Researcher: The target is a thioredoxin-like fold domain-containing protein from Chloroflexota.

Target sequence: MTIIFSENLCCYSCLEFEMKSVKLFVCSGCSECEAAITFMEMWQQTHPNCDTQIVSIFDDPREVVILGIKSTPALVIDDELIGQELSVEALDRHLKQVFDIAT

Starting nanobody, numbered sequentially: QVQLQESGGGLVQAGGSLRLSCAASRSLFRESATNWYRQPPGMQRELVATIKGDDTTSYADSVKGRFTISRDRARNTVYLQMNSLKPEDTGVYYCNAIEVRPGTGRFDTYWGQGTQVTVSS

The predicted pose of the binder on its target:
Amino acid sequence: MTIIFSENLCCYSCLEFEMKSVKLFVCSGCSECEAAITFMEMWQQTHPNCDTQIVSIFDDPREVVILGIKSTPALVIDDELIGQELSVEALDRHLKQVFDIAT
Amino acid sequence: QVQLQESGGGLVQAGGSLRLSCAASRSLFRESATNWYRQPPGMQRELVATIKGDDTTSYADSVKGRFTISRDRARNTVYLQMNSLKPEDTGVYYCNAIEVRPGTGRFDTYWGQGTQVTVSS
């Protein structure tokens, strides 16, 4: 089996293939959301093997309720709320911690 | 703070229709959505329909073509028109709203207490 387009950005181990779902929840009244959207669009382009989505809280209200999200930007990885009310710096830190552990 | 009150539930035979209402205690902020959920007996609550502040709507696949969500802004009320009802539509229907505090990314979520819909064969 081949790790297609992984380059290990969304797959942690060469012996284990794991596709991660990355969601950024946003709304239009959110002061940090424009910067977070721009950052995550760049993340998506550089990590094509991740299932990366930028989602309005109004387009996926079930997940917002289930995860208890109360502020945007919120980062959800594999259905787990990683953080909310995030700056771009915090987004970068969380993503590096989840995906950049091979070094 | 917003209070949501559902009404219009009841017992109906398969093929029948009901209209649910969700009255809000005030108008919601511009950035908002009102949602209908349902909880079938012994199952998890599921999203049925959404109407956003801009009147954009969406529906679960299981109800498309049979259910219509709409809004009367003068009455602060959202409706769910349910046609061609089936026994599998039976459950408690909940109104839910999400609204963003202006100028922030913080939002509040509100729930009604639910209204029972029972569809008999």

Modeller: All structures and binding changes here are computed, reflecting how a structure prediction model rates each variant's interface, and none is measured.

Researcher: What does N35S do in the binder's CDR1?

Modeller: It is predicted to be tolerated. Asn35 rests against the target's Pro61, while the shorter serine hardly reaches it. The binder's Ile98 gains contact with target Val64, which may compensate. The starting design remains the template.

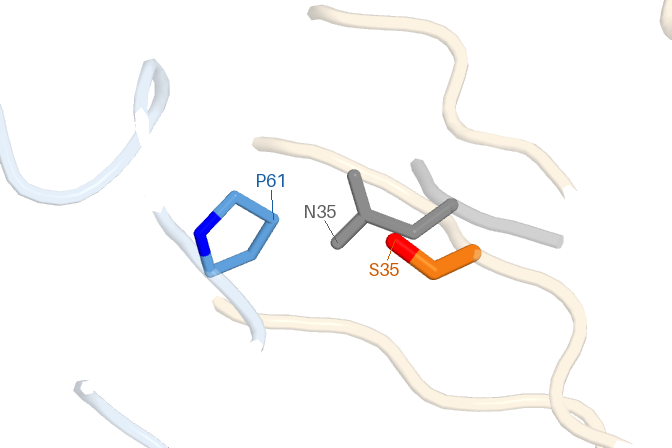
N35S near target Pro61, with the old side chain gray, the new one orange and target residues blue. These views use one predicted model apiece and draw its polar contacts as dashes; some don't hold up in repeat predictions, and the text doesn't count them.

Researcher: And T50W, in CDR2?

Modeller: It ranks higher and becomes the template. Thr50 only grazes the target's Phe58 and Pro61, whereas tryptophan packs against Pro61 and hydrogen-bonds to the Phe58 backbone. The large ring probably fills spare room beside this helix. Binder Leu47 also gains contact with target Arg62, though binder Tyr37 loses its hydrogen bond to that residue's backbone.

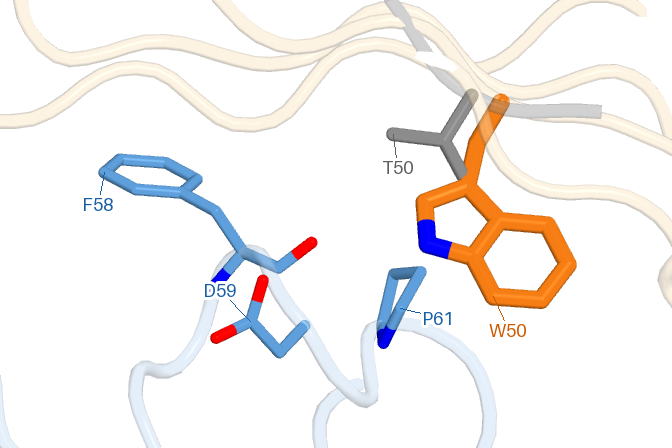
T50W with target Phe58, Asp59 and Pro61.

Researcher: What about S32W+N96K, in CDR1 and CDR3?

Modeller: This design scores far below the template. Ser32 and Asn96 lie at the fringes of target Phe58 and Val65, respectively. With both enlarged, the model cannot place the binder reliably, so there are no new contacts to interpret, and neither substitution can be singled out.

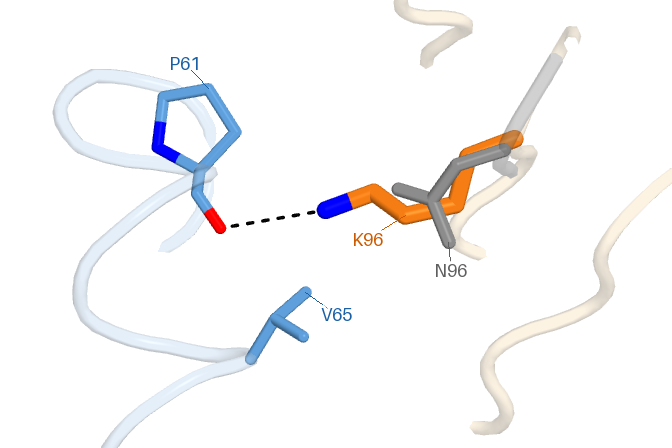
N96K with target Pro61 and Val65.

Researcher: How does F107Y fare in CDR3?

Modeller: It is predicted to weaken binding greatly. Phe107 nestles among the target's Ile57, Val64, Ile69, Lys70 and Ser71, with a backbone-to-backbone hydrogen bond to Lys70. Tyrosine keeps that packing and hydrogen-bonds to the Ile69 and Lys70 backbone, while binder Trp50 loses its bond to Phe58. These contacts hardly explain so large a drop; perhaps the hydroxyl is costly to fit into a largely nonpolar site.

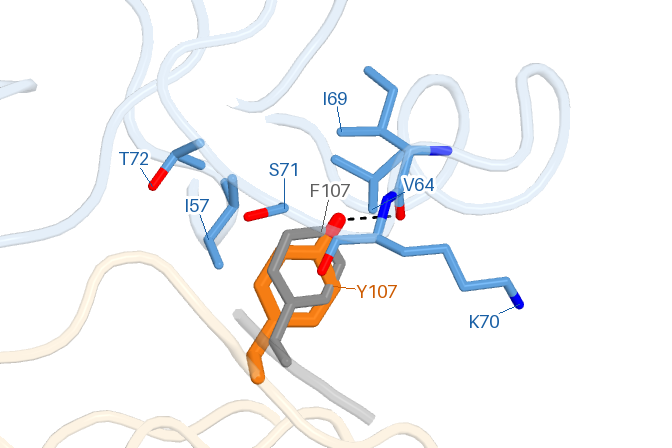
F107Y among target Ile57, Val64, Ile69, Lys70 and Ser71.

Researcher: What happens with I98L, also in CDR3?

Modeller: The ranking is essentially unchanged, and isoleucine stays. Both side chains cover the target's Phe58, Pro61 and Val64, so this hydrophobic patch seems to accept either branching pattern.

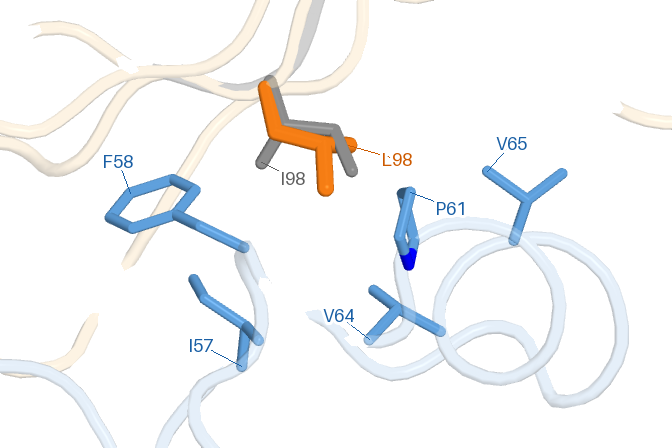
I98L against target Phe58, Pro61 and Val64.

Researcher: And G105T, in the same loop?

Modeller: It is predicted to bind more weakly. Gly105 hydrogen-bonds through its backbone to target Thr72. Threonine preserves those bonds, but Trp50's bond to Phe58 disappears. The loop may favor a backbone shape that glycine adopts more easily.

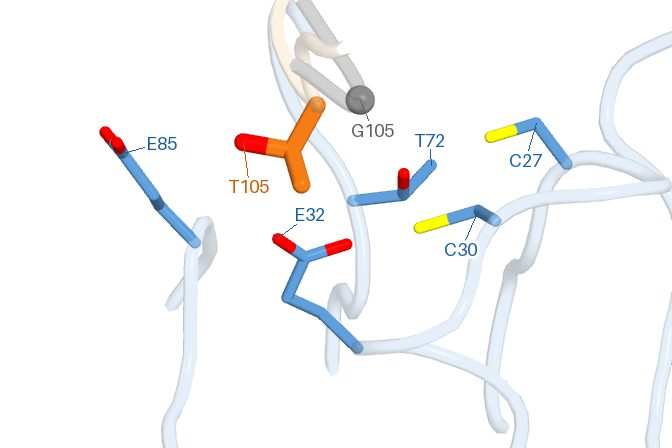
G105T near target Cys30, Thr72 and Glu85.

Researcher: What does I98N do?

Modeller: It ranks lower. Asparagine gives up isoleucine's packing on target Pro61 and Val64 and only brushes Phe58. Since leucine is tolerated, the likely problem is a polar amide where the target offers a greasy surface.

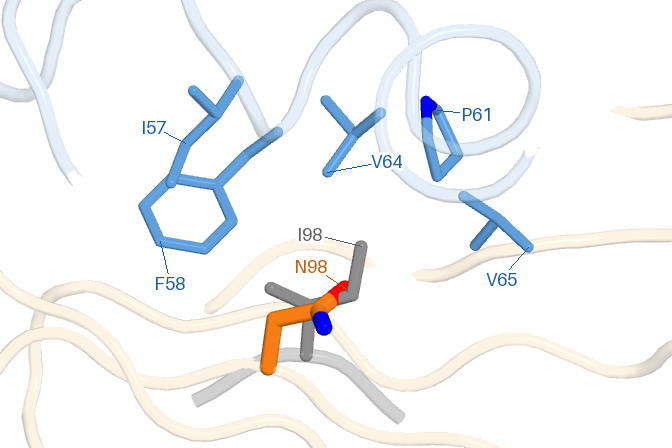
I98N with target Phe58, Pro61 and Val64.

Researcher: How about A33M+F107A, in CDR1 and CDR3?

Modeller: The pair scores level with the template and is not kept. Ala33 touches target Phe58, and methionine extends to Pro61 as well. Ala107 retains its backbone bond and packing with Lys70 but lets go of Ile57, Val64, Ile69 and Ser71. Trp50's hydrogen bond is lost too. A gain at 33 might offset a loss at 107, but this design cannot separate them.

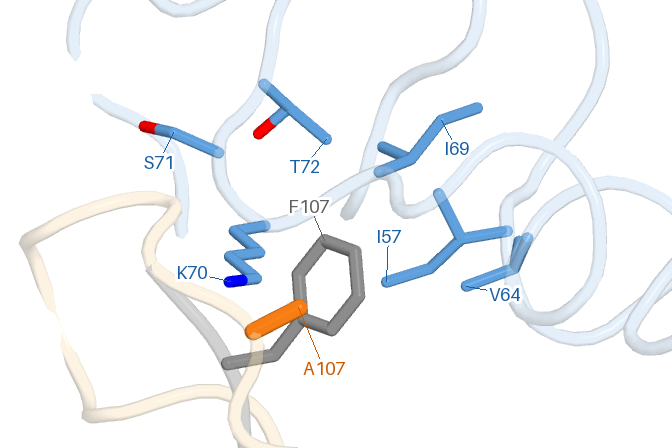
F107A among target Ile57, Val64, Ile69, Lys70 and Ser71.

Researcher: What is the result of G105F?

Modeller: It is predicted to be damaging. Phenylalanine keeps the bonds to Thr72 and adds packing on target Cys30 and Glu85, while Trp50's bond to Phe58 again goes. Two quite different side chains both do worse here, suggesting that glycine's flexibility or small size matters more than added contact.

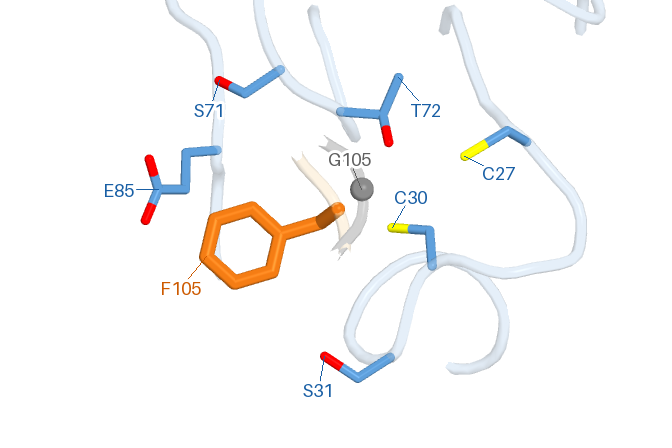
G105F near target Cys30, Thr72 and Glu85.

Researcher: And V100Y+G103E, both in CDR3?

Modeller: That design scores below the template. Val100 sits against target Cys27 and Phe58; tyrosine keeps Cys27 but trades Phe58 for packing and a hydrogen bond at Gly29. Gly103 skims target Gly29, whereas glutamate finds no lasting partner. Binder Phe107 gains contact with Phe58, but Gly105 loses its bonds to Thr72 and Trp50 its bond to Phe58. Either substitution could be unsettling the loop.

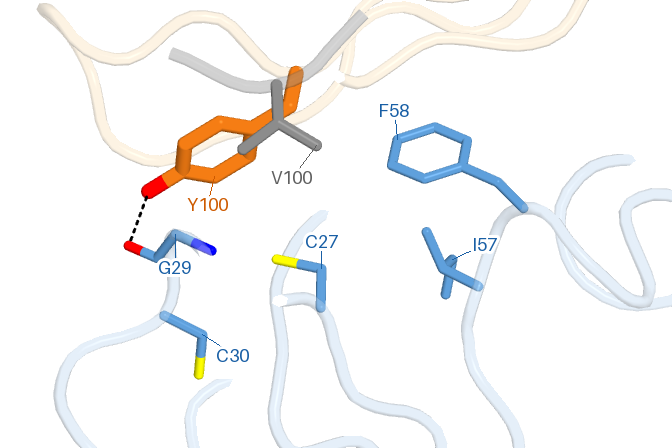
V100Y with target Cys27, Gly29 and Phe58.

Researcher: What about K52R, in CDR2?

Modeller: Predicted binding is about the same, so lysine stays. Both residues lie against target Phe58 and form a salt bridge with Asp59. Either long, positively charged side chain appears to serve.

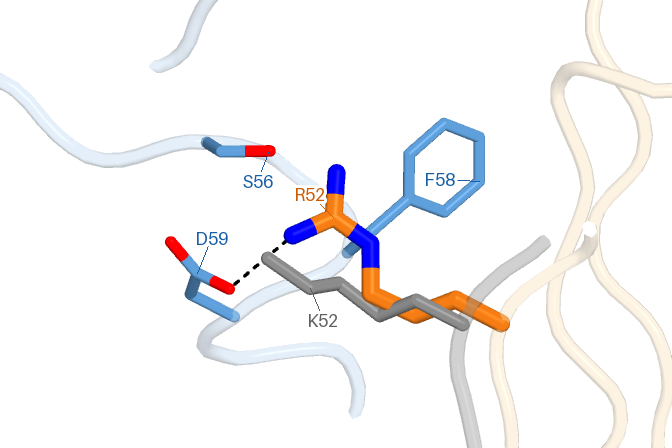
K52R with target Phe58 and Asp59.

Researcher: How does S32R compare?

Modeller: It ranks alongside the template and is not adopted. Arginine, like serine, makes only glancing contact with target Phe58. Neighboring binder Glu31 picks up a hydrogen bond to the target's Ser28 backbone, without evident benefit.

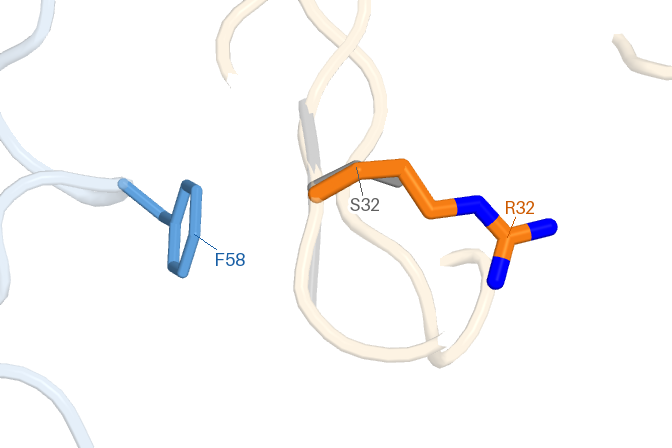
S32R near target Phe58.

Researcher: And N96S?

Modeller: It is predicted to be tolerated, leaving the template as it is. Serine loses asparagine's faint contact with target Val65, which apparently contributes little.

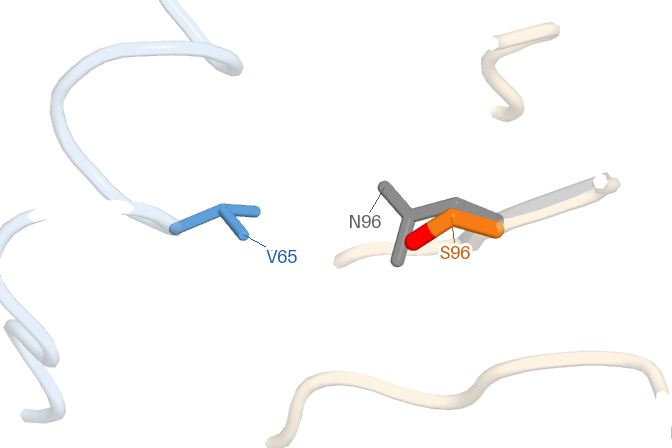
N96S near target Val65.

Researcher: What does N35S+F107L do?

Modeller: This pair is predicted to bind more tightly and becomes the template. Leu107 no longer packs on target Val64 but keeps Ile57, Ile69, Lys70 and Ser71, plus the backbone bond to Lys70. Ser35 draws back from Pro61, and binder Leu47 loses that contact too, so added contacts do not explain the gain. N35S alone is neutral in the starting design, hinting that leucine fits its site more comfortably, but F107L is never seen alone.

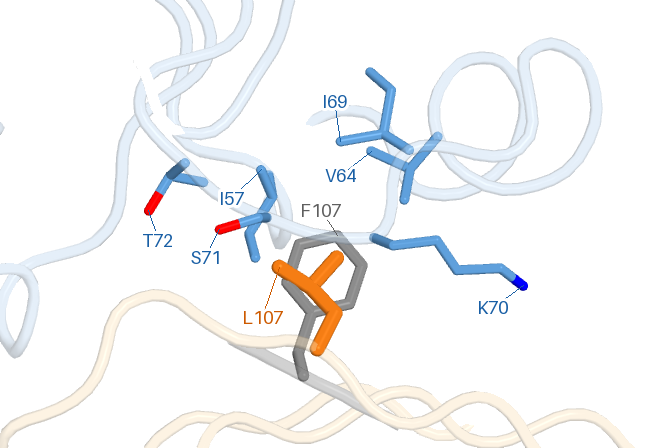
F107L among target Ile57, Val64, Ile69, Lys70 and Ser71.

Researcher: How about S32N?

Modeller: It scores on a par with the new template, so serine stays. Asparagine also just skirts target Phe58. As with arginine, a polar side chain at this edge seems to matter little.

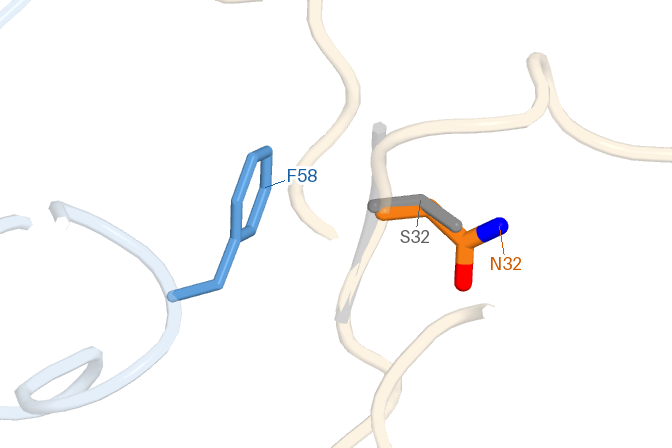
S32N near target Phe58.

Researcher: And A33V?

Modeller: It is predicted to strengthen binding and is kept. Alanine touches only target Phe58, while valine also reaches Pro61, probably filling a small hydrophobic gap. Binder Ile98 shifts its packing from Phe58 to Val64. Trp50 loses its hydrogen bond to Phe58 even as the design improves, so that bond seems dispensable and is a doubtful explanation for the earlier declines.

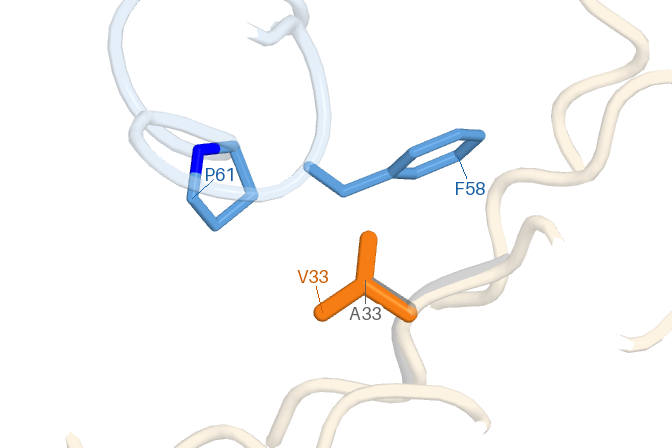
A33V against target Phe58 and Pro61.

Researcher: Which design is best overall?

Modeller: The one carrying A33V+N35S+T50W+F107L. It ranks far above the start, and its interface is predicted with confidence.

Final sequence: QVQLQESGGGLVQAGGSLRLSCAASRSLFRESVTSWYRQPPGMQRELVAWIKGDDTTSYADSVKGRFTISRDRARNTVYLQMNSLKPEDTGVYYCNAIEVRPGTGRLDTYWGQGTQVTVSS

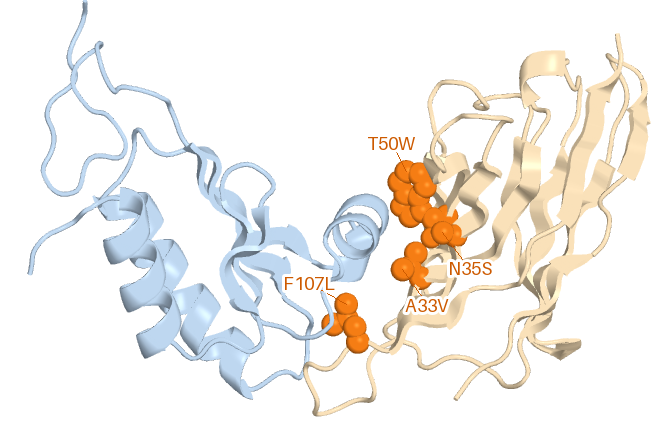
The final complex, with the target pale blue, the binder pale orange and side chains that differ from the start as orange spheres.

Researcher: What does this target want from a binder?

Modeller: The predictions favor hydrophobic cover for the target's Phe58, Pro61 and Val64, supplied by the binder's Val33, Trp50, Val100 and an isoleucine or leucine at 98. Lysine or arginine at 52 pairs with target Asp59. Along the target's Ile69 to Thr72 loop, they favor glycine at 105 and a nonpolar residue at 107, both making backbone hydrogen bonds; the best design has Leu107 together with Ser35.

Other contacts persist but are never varied: binder Glu31 with target Ser28, Arg106 with Glu85, and Trp111 with Val65. Positions 32 and 96 tolerate the polar substitutions made singly. The predictions argue against tyrosine at 107, asparagine at 98, threonine or phenylalanine at 105, and the pairs S32W+N96K and V100Y+G103E.